# Fitting a nanobody to a helical patch on a PIN family toxin

A surface that mixes hydrocarbon with polar and charged groups poses a double problem: a binder must cover the oily side chains without stranding their polar neighbours away from water. The helices and short acidic loop at this site formed such a surface. They belonged to a putative PIN family toxin from a toxin-antitoxin system of the Microgenomates group.

Target sequence: MPSLKIFLDASVVLAGLASSTGGSRKILAAARDNKIKLLTTPFIIQEVVNHLQKLDIEPSQLETLLSRKTIHLMANPHEKIIEKFSKTSSDPNDAHVLAGASLSGAIALISLDKKHLLTPKVRKTLKPMLVKSPQRILEVGQKVKLTSTSAKC

Starting nanobody: DVQLVESGGGLVQPGGSLRLSCAASGFISSDDSMGWFRQAPGKEREFIGAILWGIDIAFYAISEKGRFTISRDNSKNTLYLQMNSLRPEDTAVYYCAKSPGFLTKPAEDYDYWGQGTLVTVSS

This is the structural model for those sequences.
């Protein structure tokens, strides 16, 4: 069965590693079970690595996510594409996230960043891509699987 | 097997900068860590930082305070250490090393070592 592609930011990776419960953990579990395909970039994984020690997360947990392909790495976006989103985004520091998401072919960008990513401006910039929290995308993903898989086959 | 050759060491004044290179001959796996260590006279070998080769992600010793930056050039099979705001206590032999370990810091986890390049920070 084709898996829906979802692009994630560092907040979702960190939350899923830091807690045994919650939407981010459920997203990682769904990907481990091949129900969805998670994508991110090395730029985003660098941010995760920078925060592992502060959050007391064992490096082996991140290694497992990457080696088992629970999270698939795509290439970092080229600087030209990042610059395009720097000019149109509300926060230049998030431009690489928007660029990566736009190039991923994902149906959604998921994040816990209510201040910079879960905003009307980002949603408008990335249309028709969904921009949702992990909890919200699980609700939508279940509906999409029921209707989208049937319609596309 | 891989051979590692460091270069770029030398004498530099306090506050100065220096870039070390580590040329690798042989294959570096995308899963490998490539790292920098140093050893001052009479001291144990100290981890500085390393990079996950395939995904180009750097990590550093807890004691590192942001003066050093690790990078790599996959097309040249070369690891770099950019050192800024150098102090006399940075005087040491600097070593390049390779490990199959993930985000690993202990020297014992590193299988291949260069011969080292001397950095002297002195007036």
């Amino acid at each position: 069965m084709p898996s829906l592609k979802i692009f994630l930011d560092a907040s979702v990776v960190l939350a899923g590693l830091a807690s045994s419960t919650g939407g981010s953990r459920k997203i990682l579990a769904a990907a481990r079970d091949n129900k969805i395909k998670l994508l991110t970039t090395p730029f985003i994984i660098q941010e995760v690595v920078n925060h592992l020690q502060k959050l007391d997360i064992e490096p082996s947990q991140l290694e497992t996510l990457l080696s088992r392909k629970t999270i698939h790495l795509m290439a970092n976006p080229h600087e030209k594409i990042i610059e395009k989103f720097s000019k149109t985004s509300s926060d230049p520091n998030d431009a690489h996230v928007l660029a990566g998401a736009s190039l991923s072919g994902a149906i959604a960008l998921i994040s816990l960043d209510k201040k910079h990513l879960l905003t009307p401006k980002v949603r408008k910039t990335l249309k028709p891509m969904l921009v949702k929290s992990p909890q919200r995308i699980l609700e939508v993903g279940q509906k999409v699987k029921l209707t989208s898989t049937s319609a596309k086959c | 097997d891989v051979q590692l050759v460091e270069s770029g060491g030398g004498l530099v004044q306090p506050g100065g900068s220096l870039r070390l290179s580590c040329a690798a001959s042989g294959f570096i796996s995308s899963d490998d860590s490539m790292g920098w260590f140093r050893q001052a006279p009479g001291k144990e070998r100290e981890f500085i930082g390393a990079i996950l080769w395939g995904i180009d992600i750097a990590f550093y010793a807890i004691s590192e305070k942001g003066r050093f930056t690790i990078s790599r050039d996959n097309s040249k099979n070369t690891l770099y250490l950019q050192m800024n705001s150098l102090r006399p206590e940075d005087t040491a032999v600097y070593y390049c090393a390779k490990s199959p370990g993930f985000l690993t810091k202990p020297a014992e986890d590193y299988d291949y070592w260069g011969q080292g390049t001397l950095v002297t920070v002195s007036s």

All structures and outcomes here were computed by prediction, and real binding could differ. Numbering runs sequentially along each chain, without an antibody scheme.

The starting nanobody met the target mainly through two loops, CDR2 and CDR3. Each mutant was made from the incumbent, the best design up to that point.

## 1. Leu103 to Phe

Changing Leu103 to Phe in CDR3 gave a mutant that ranked worse than the start. Leucine had rested against target Val49 and Pro59, where a broad, rigid ring may have fitted less easily. The mutant could not be placed reliably, so its own contacts were unknown.

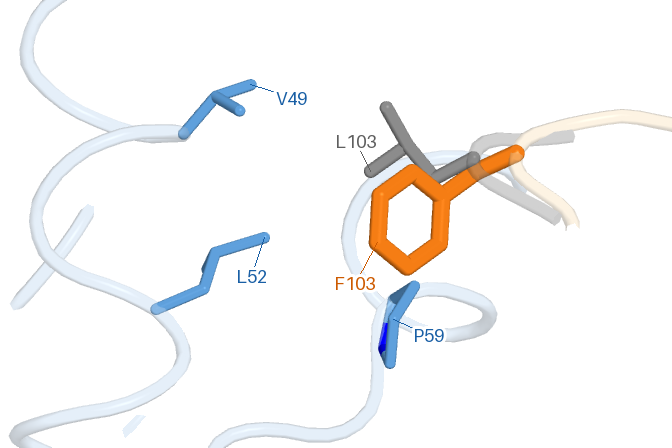
Leu103 to Phe is laid onto the earlier pose, with the old side chain gray, the new one orange, and target Val49, Leu52 and Pro59 blue. Dashes in these pictures mark polar contacts in a single prediction; the discussion ignores those that don't recur across predictions.

## 2. Ile55 to Leu and Leu103 to Phe

Pairing Ile55 to Leu with Leu103 to Phe underperformed the incumbent in silico. In CDR2, Ile55 had touched target Leu73, and leucine offered the same bulk with different branching. No dependable pose emerged, and since Phe103 had been unfavorable alone, the effect of Leu55 remained unclear.

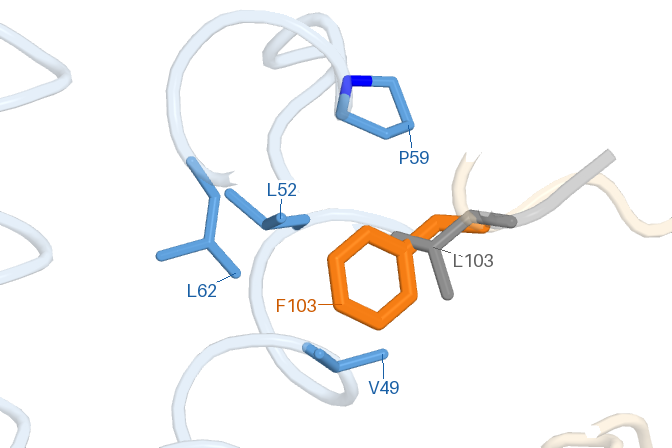
Leu103 to Phe is shown with target Val49, Leu52, Pro59 and Leu62.

## 3. Phe102 to Met

Phe102 to Met was predicted to weaken binding. This CDR3 ring had lain against target Pro59, Leu62 and Glu63, whereas the mutant's placement was uncertain. Methionine is hydrophobic but flexible, which suggested that a flat, rigid shape mattered here as well as oiliness.

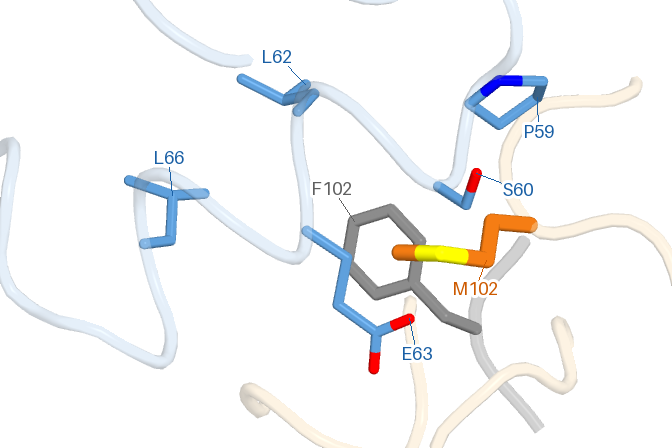
Phe102 to Met appears beside target Pro59, Leu62, Glu63 and Leu66.

## 4. Phe102 to Glu

With Phe102 changed to Glu, the design ranked worse. No trustworthy contacts could be read, but a carboxylate in the ring's place would probably have lost water beside target Leu62 and been repelled by target Glu63.

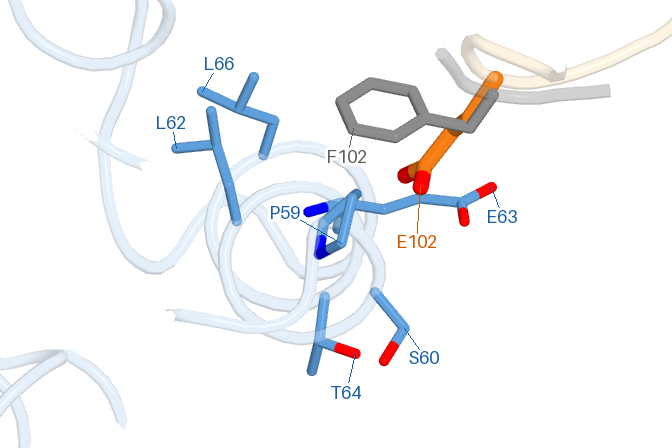
Phe102 to Glu is overlaid on the earlier pose near target Pro59, Leu62 and Glu63.

## 5. Phe102 to Trp and Leu103 to His

Together, Phe102 to Trp and Leu103 to His underperformed in silico. The original pair had covered target Val49, Pro59, Leu62 and Glu63. The larger indole or the polar imidazole might have disturbed that packing, but the modelled complex was too uncertain to show how.

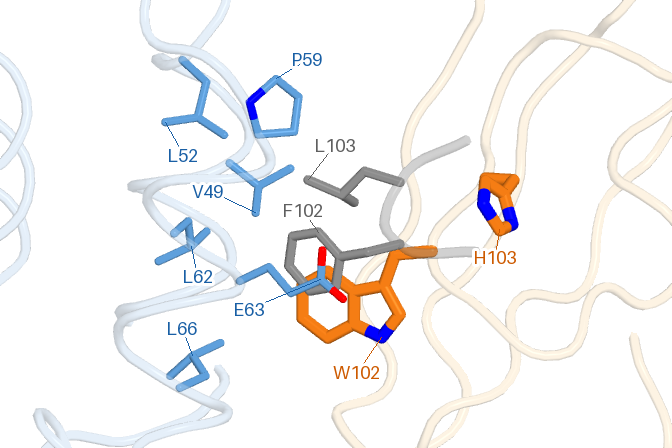
Phe102 to Trp and Leu103 to His are laid onto the earlier pose by target Val49, Pro59, Leu62 and Glu63.

## 6. Phe59 to Met and Phe102 to His

The mutant combining Phe59 to Met with Phe102 to His ranked worse, leaving the start as incumbent. In CDR2, Phe59 had only grazed target Val49, while Phe102 had packed against a helix. A smaller, more polar ring at 102 was a plausible cause, although the substitutions were not separated and the pose was unresolved.

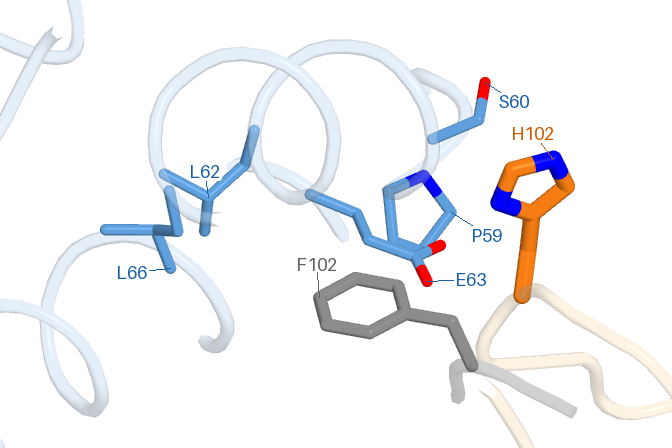
Phe102 to His is shown with target Pro59, Leu62, Glu63 and Leu66.

## 7. Ala58 to Thr

Ala58 to Thr was predicted to strengthen binding, and this mutant became the incumbent. The alanine in CDR2 had hydrogen-bonded to target Gln46 through its backbone. Threonine kept that bond and also reached the glutamine with its hydroxyl, which likely explained the gain.

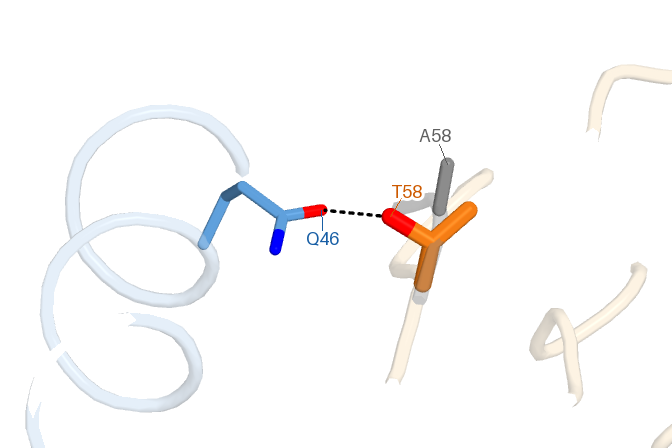
Ala58 to Thr appears next to target Gln46.

## 8. Phe102 to Thr

Changing Phe102 to Thr ranked far worse than the new incumbent. There the ring had contacted target Pro59, Glu63 and Leu66. The mutant had no convincing pose, and short, polar threonine was presumably unable to span that stretch of helix.

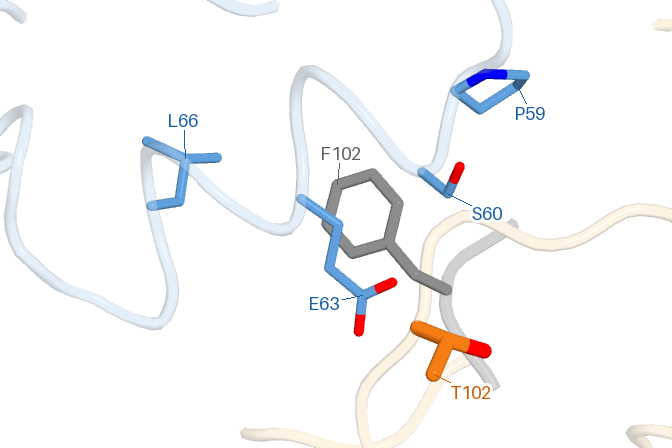
Phe102 to Thr is drawn with target Pro59, Ser60, Glu63 and Leu66.

## 9. Ile57 to Met and Phe59 to Leu

Ile57 to Met with Phe59 to Leu underperformed by a wide margin in silico. In the incumbent's CDR2, Ile57 had nestled among target Pro42, Ile45, Gln46 and Val49, and Phe59 had covered target Val49, Gln53 and Pro59. Both replacements were hydrophobic, so shape probably mattered at one or both positions, though the new contacts could not be assigned.

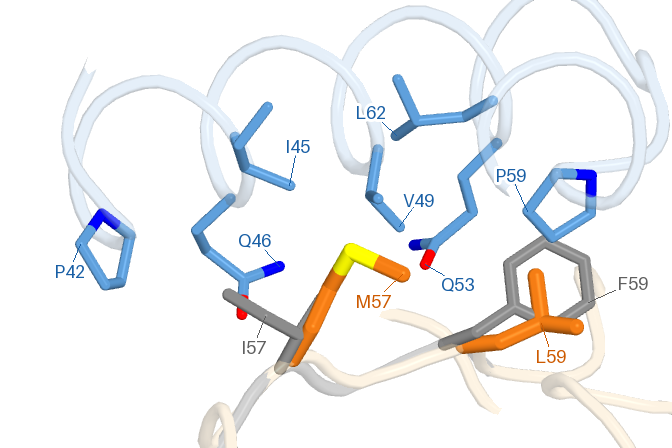
Ile57 to Met and Phe59 to Leu are overlaid on the earlier pose near target Ile45, Gln46, Val49 and Gln53.

## 10. Thr58 to Ile and Leu103 to His

Thr58 to Ile and Leu103 to His were jointly predicted to weaken binding greatly. The first removed the hydroxyl that had bonded to target Gln46, and the second put a polar ring where leucine had met target Pro59. Either could have contributed, and no reliable pose was available to distinguish them.

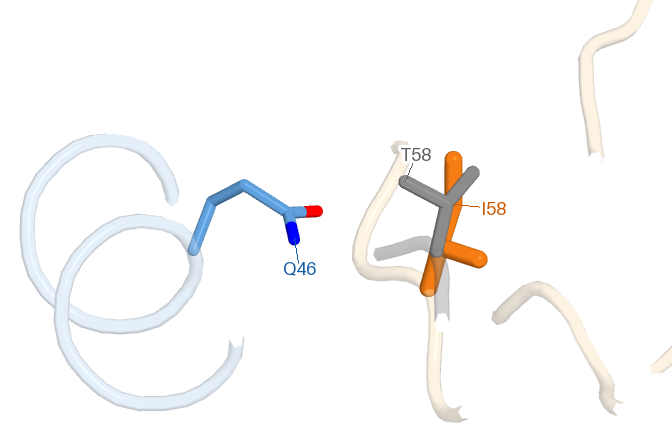
Thr58 to Ile is shown beside target Gln46.

## 11. Pro100 to Asn

The Pro100 to Asn mutant ranked far worse. This CDR3 proline had made no persistent contact with the target, and the mutant's placement was doubtful, so contacts did not explain the result. Proline restricts the backbone and may have held the loop in a useful shape.

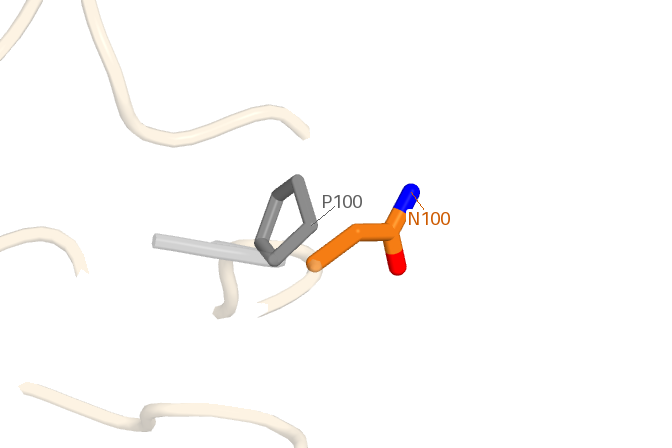
Pro100 to Asn is laid onto the earlier pose, with no target residue near enough to draw.

## 12. Ser99 to Arg and Pro106 to Lys

Ser99 to Arg with Pro106 to Lys far outperformed the incumbent in silico, and both were carried forward alongside Thr58. Neither of the old CDR3 residues had steadily touched the target. Now Arg99 formed a salt bridge with target Glu63, and Lys106 leaned against target Glu58. Positive charge plausibly suited this acidic stretch, but neither substitution could be credited alone.

Elsewhere, binder Phe59 gained contact with target Leu52, Phe102 reached target Val49, and Leu103 formed a hydrogen bond with target Ser60, backbone to backbone. Binder Ile55 lost its contact with target Leu73.

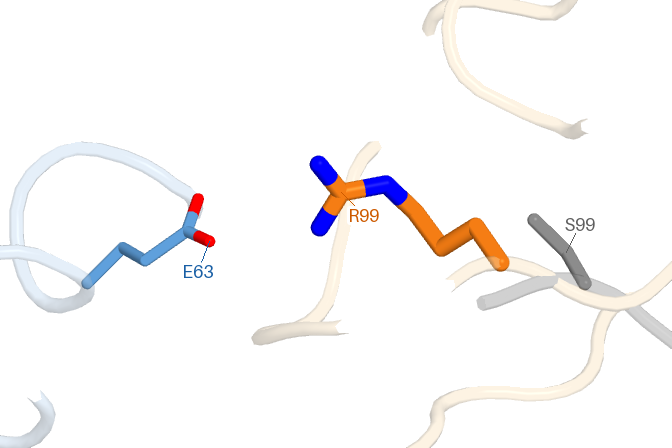
Ser99 to Arg appears with target Glu63.

## 13. Ile55 to Ala and Asp109 to Asn

Combining Ile55 to Ala with Asp109 to Asn ranked better, and both were kept. Alanine touched target Pro42 as isoleucine had, while CDR3 position 109 had no steady target contact before or after. The contacts therefore offered no explanation, though removing a negative charge might have helped against an acidic site.

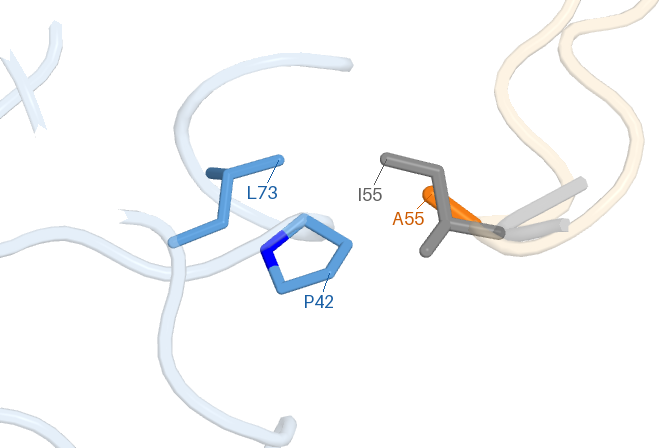
Ile55 to Ala is drawn with target Pro42 and Leu73.

## 14. Ile57 to Leu and Phe102 to Tyr

Ile57 to Leu together with Phe102 to Tyr was predicted to weaken binding sharply. Leucine retained target Pro42, Ile45 and Gln46 but lost Val49. Phenylalanine had touched target Ile45, Val49, Pro59, Leu62, Glu63 and Leu66, of which tyrosine kept only Glu63 and Leu66. Altered branching, a hydroxyl that was costly to bury, or both may have loosened the hydrophobic centre.

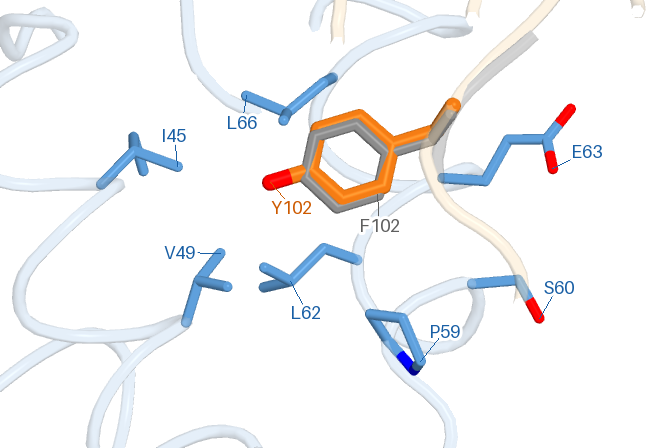
Phe102 to Tyr is shown among target Ile45, Val49, Pro59, Leu62, Glu63 and Leu66.

## 15. Ile57 to Ser and Lys105 to Ala

With Ile57 changed to Ser and Lys105 to Ala, the mutant ranked far worse. Serine lacked the hydrocarbon that had covered the target from Pro42 to Val49. In CDR3, Lys105 had formed a salt bridge with target Asp56 and hydrogen-bonded to that residue's backbone, neither of which a methyl group could do. It had also lain against target Glu58 and bonded to it through its own backbone. The mutant's pose was uncertain, and either loss might have been responsible.

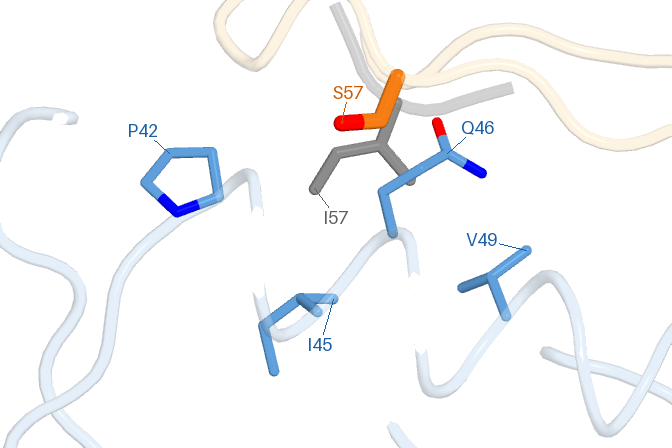
Ile57 to Ser is overlaid on the earlier pose beside target Pro42, Ile45, Gln46 and Val49.

## What the target wants from a binder

Mutant 13 was the best overall, ranking far better than the start, and its interface was predicted with confidence. It carried Ile55 to Ala, Ala58 to Thr, Ser99 to Arg, Pro106 to Lys and Asp109 to Asn.

Final nanobody: DVQLVESGGGLVQPGGSLRLSCAASGFISSDDSMGWFRQAPGKEREFIGAILWGADITFYAISEKGRFTISRDNSKNTLYLQMNSLRPEDTAVYYCAKRPGFLTKKAENYDYWGQGTLVTVSS

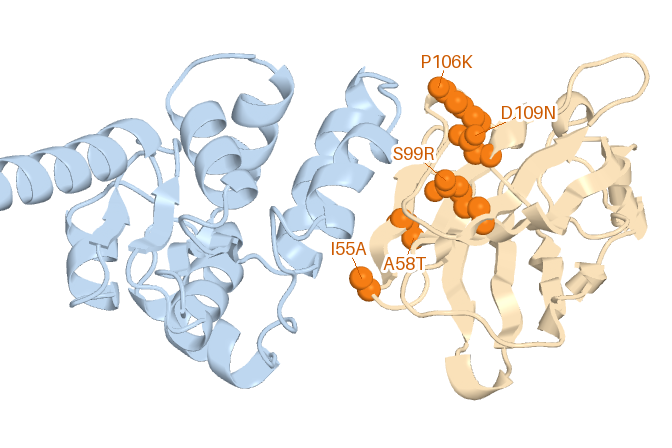
The final complex shows the target in pale blue and the binder in pale orange, with side chains that differ from the start as orange spheres.

The predictions favored a closely fitted hydrophobic centre of binder Ile57, Phe59, Phe102 and Leu103, gathered around target Val49. The evidence was clearest for a plain phenyl ring at 102 and leucine at 103, where single substitutions were tested.

Around that centre they favored polar partners: Arg99 for target Glu63, Lys105 for target Asp56, and Thr104 and Lys106 for target Glu58. Threonine was preferred to alanine at binder position 58, although only its backbone bond to target Gln46 remained in the final model. Framework Tyr60 and Ile62 extended the interface to target Gln53 and Asp56, respectively.

The rankings argued against replacing Pro100, putting a small, flexible or acidic side chain at 102, and enlarging Leu103 to a ring. Paired substitutions also cast doubt on changing Ile57. At the hydrophobic centre, the predictions favored keeping each side chain's shape as well as its chemistry.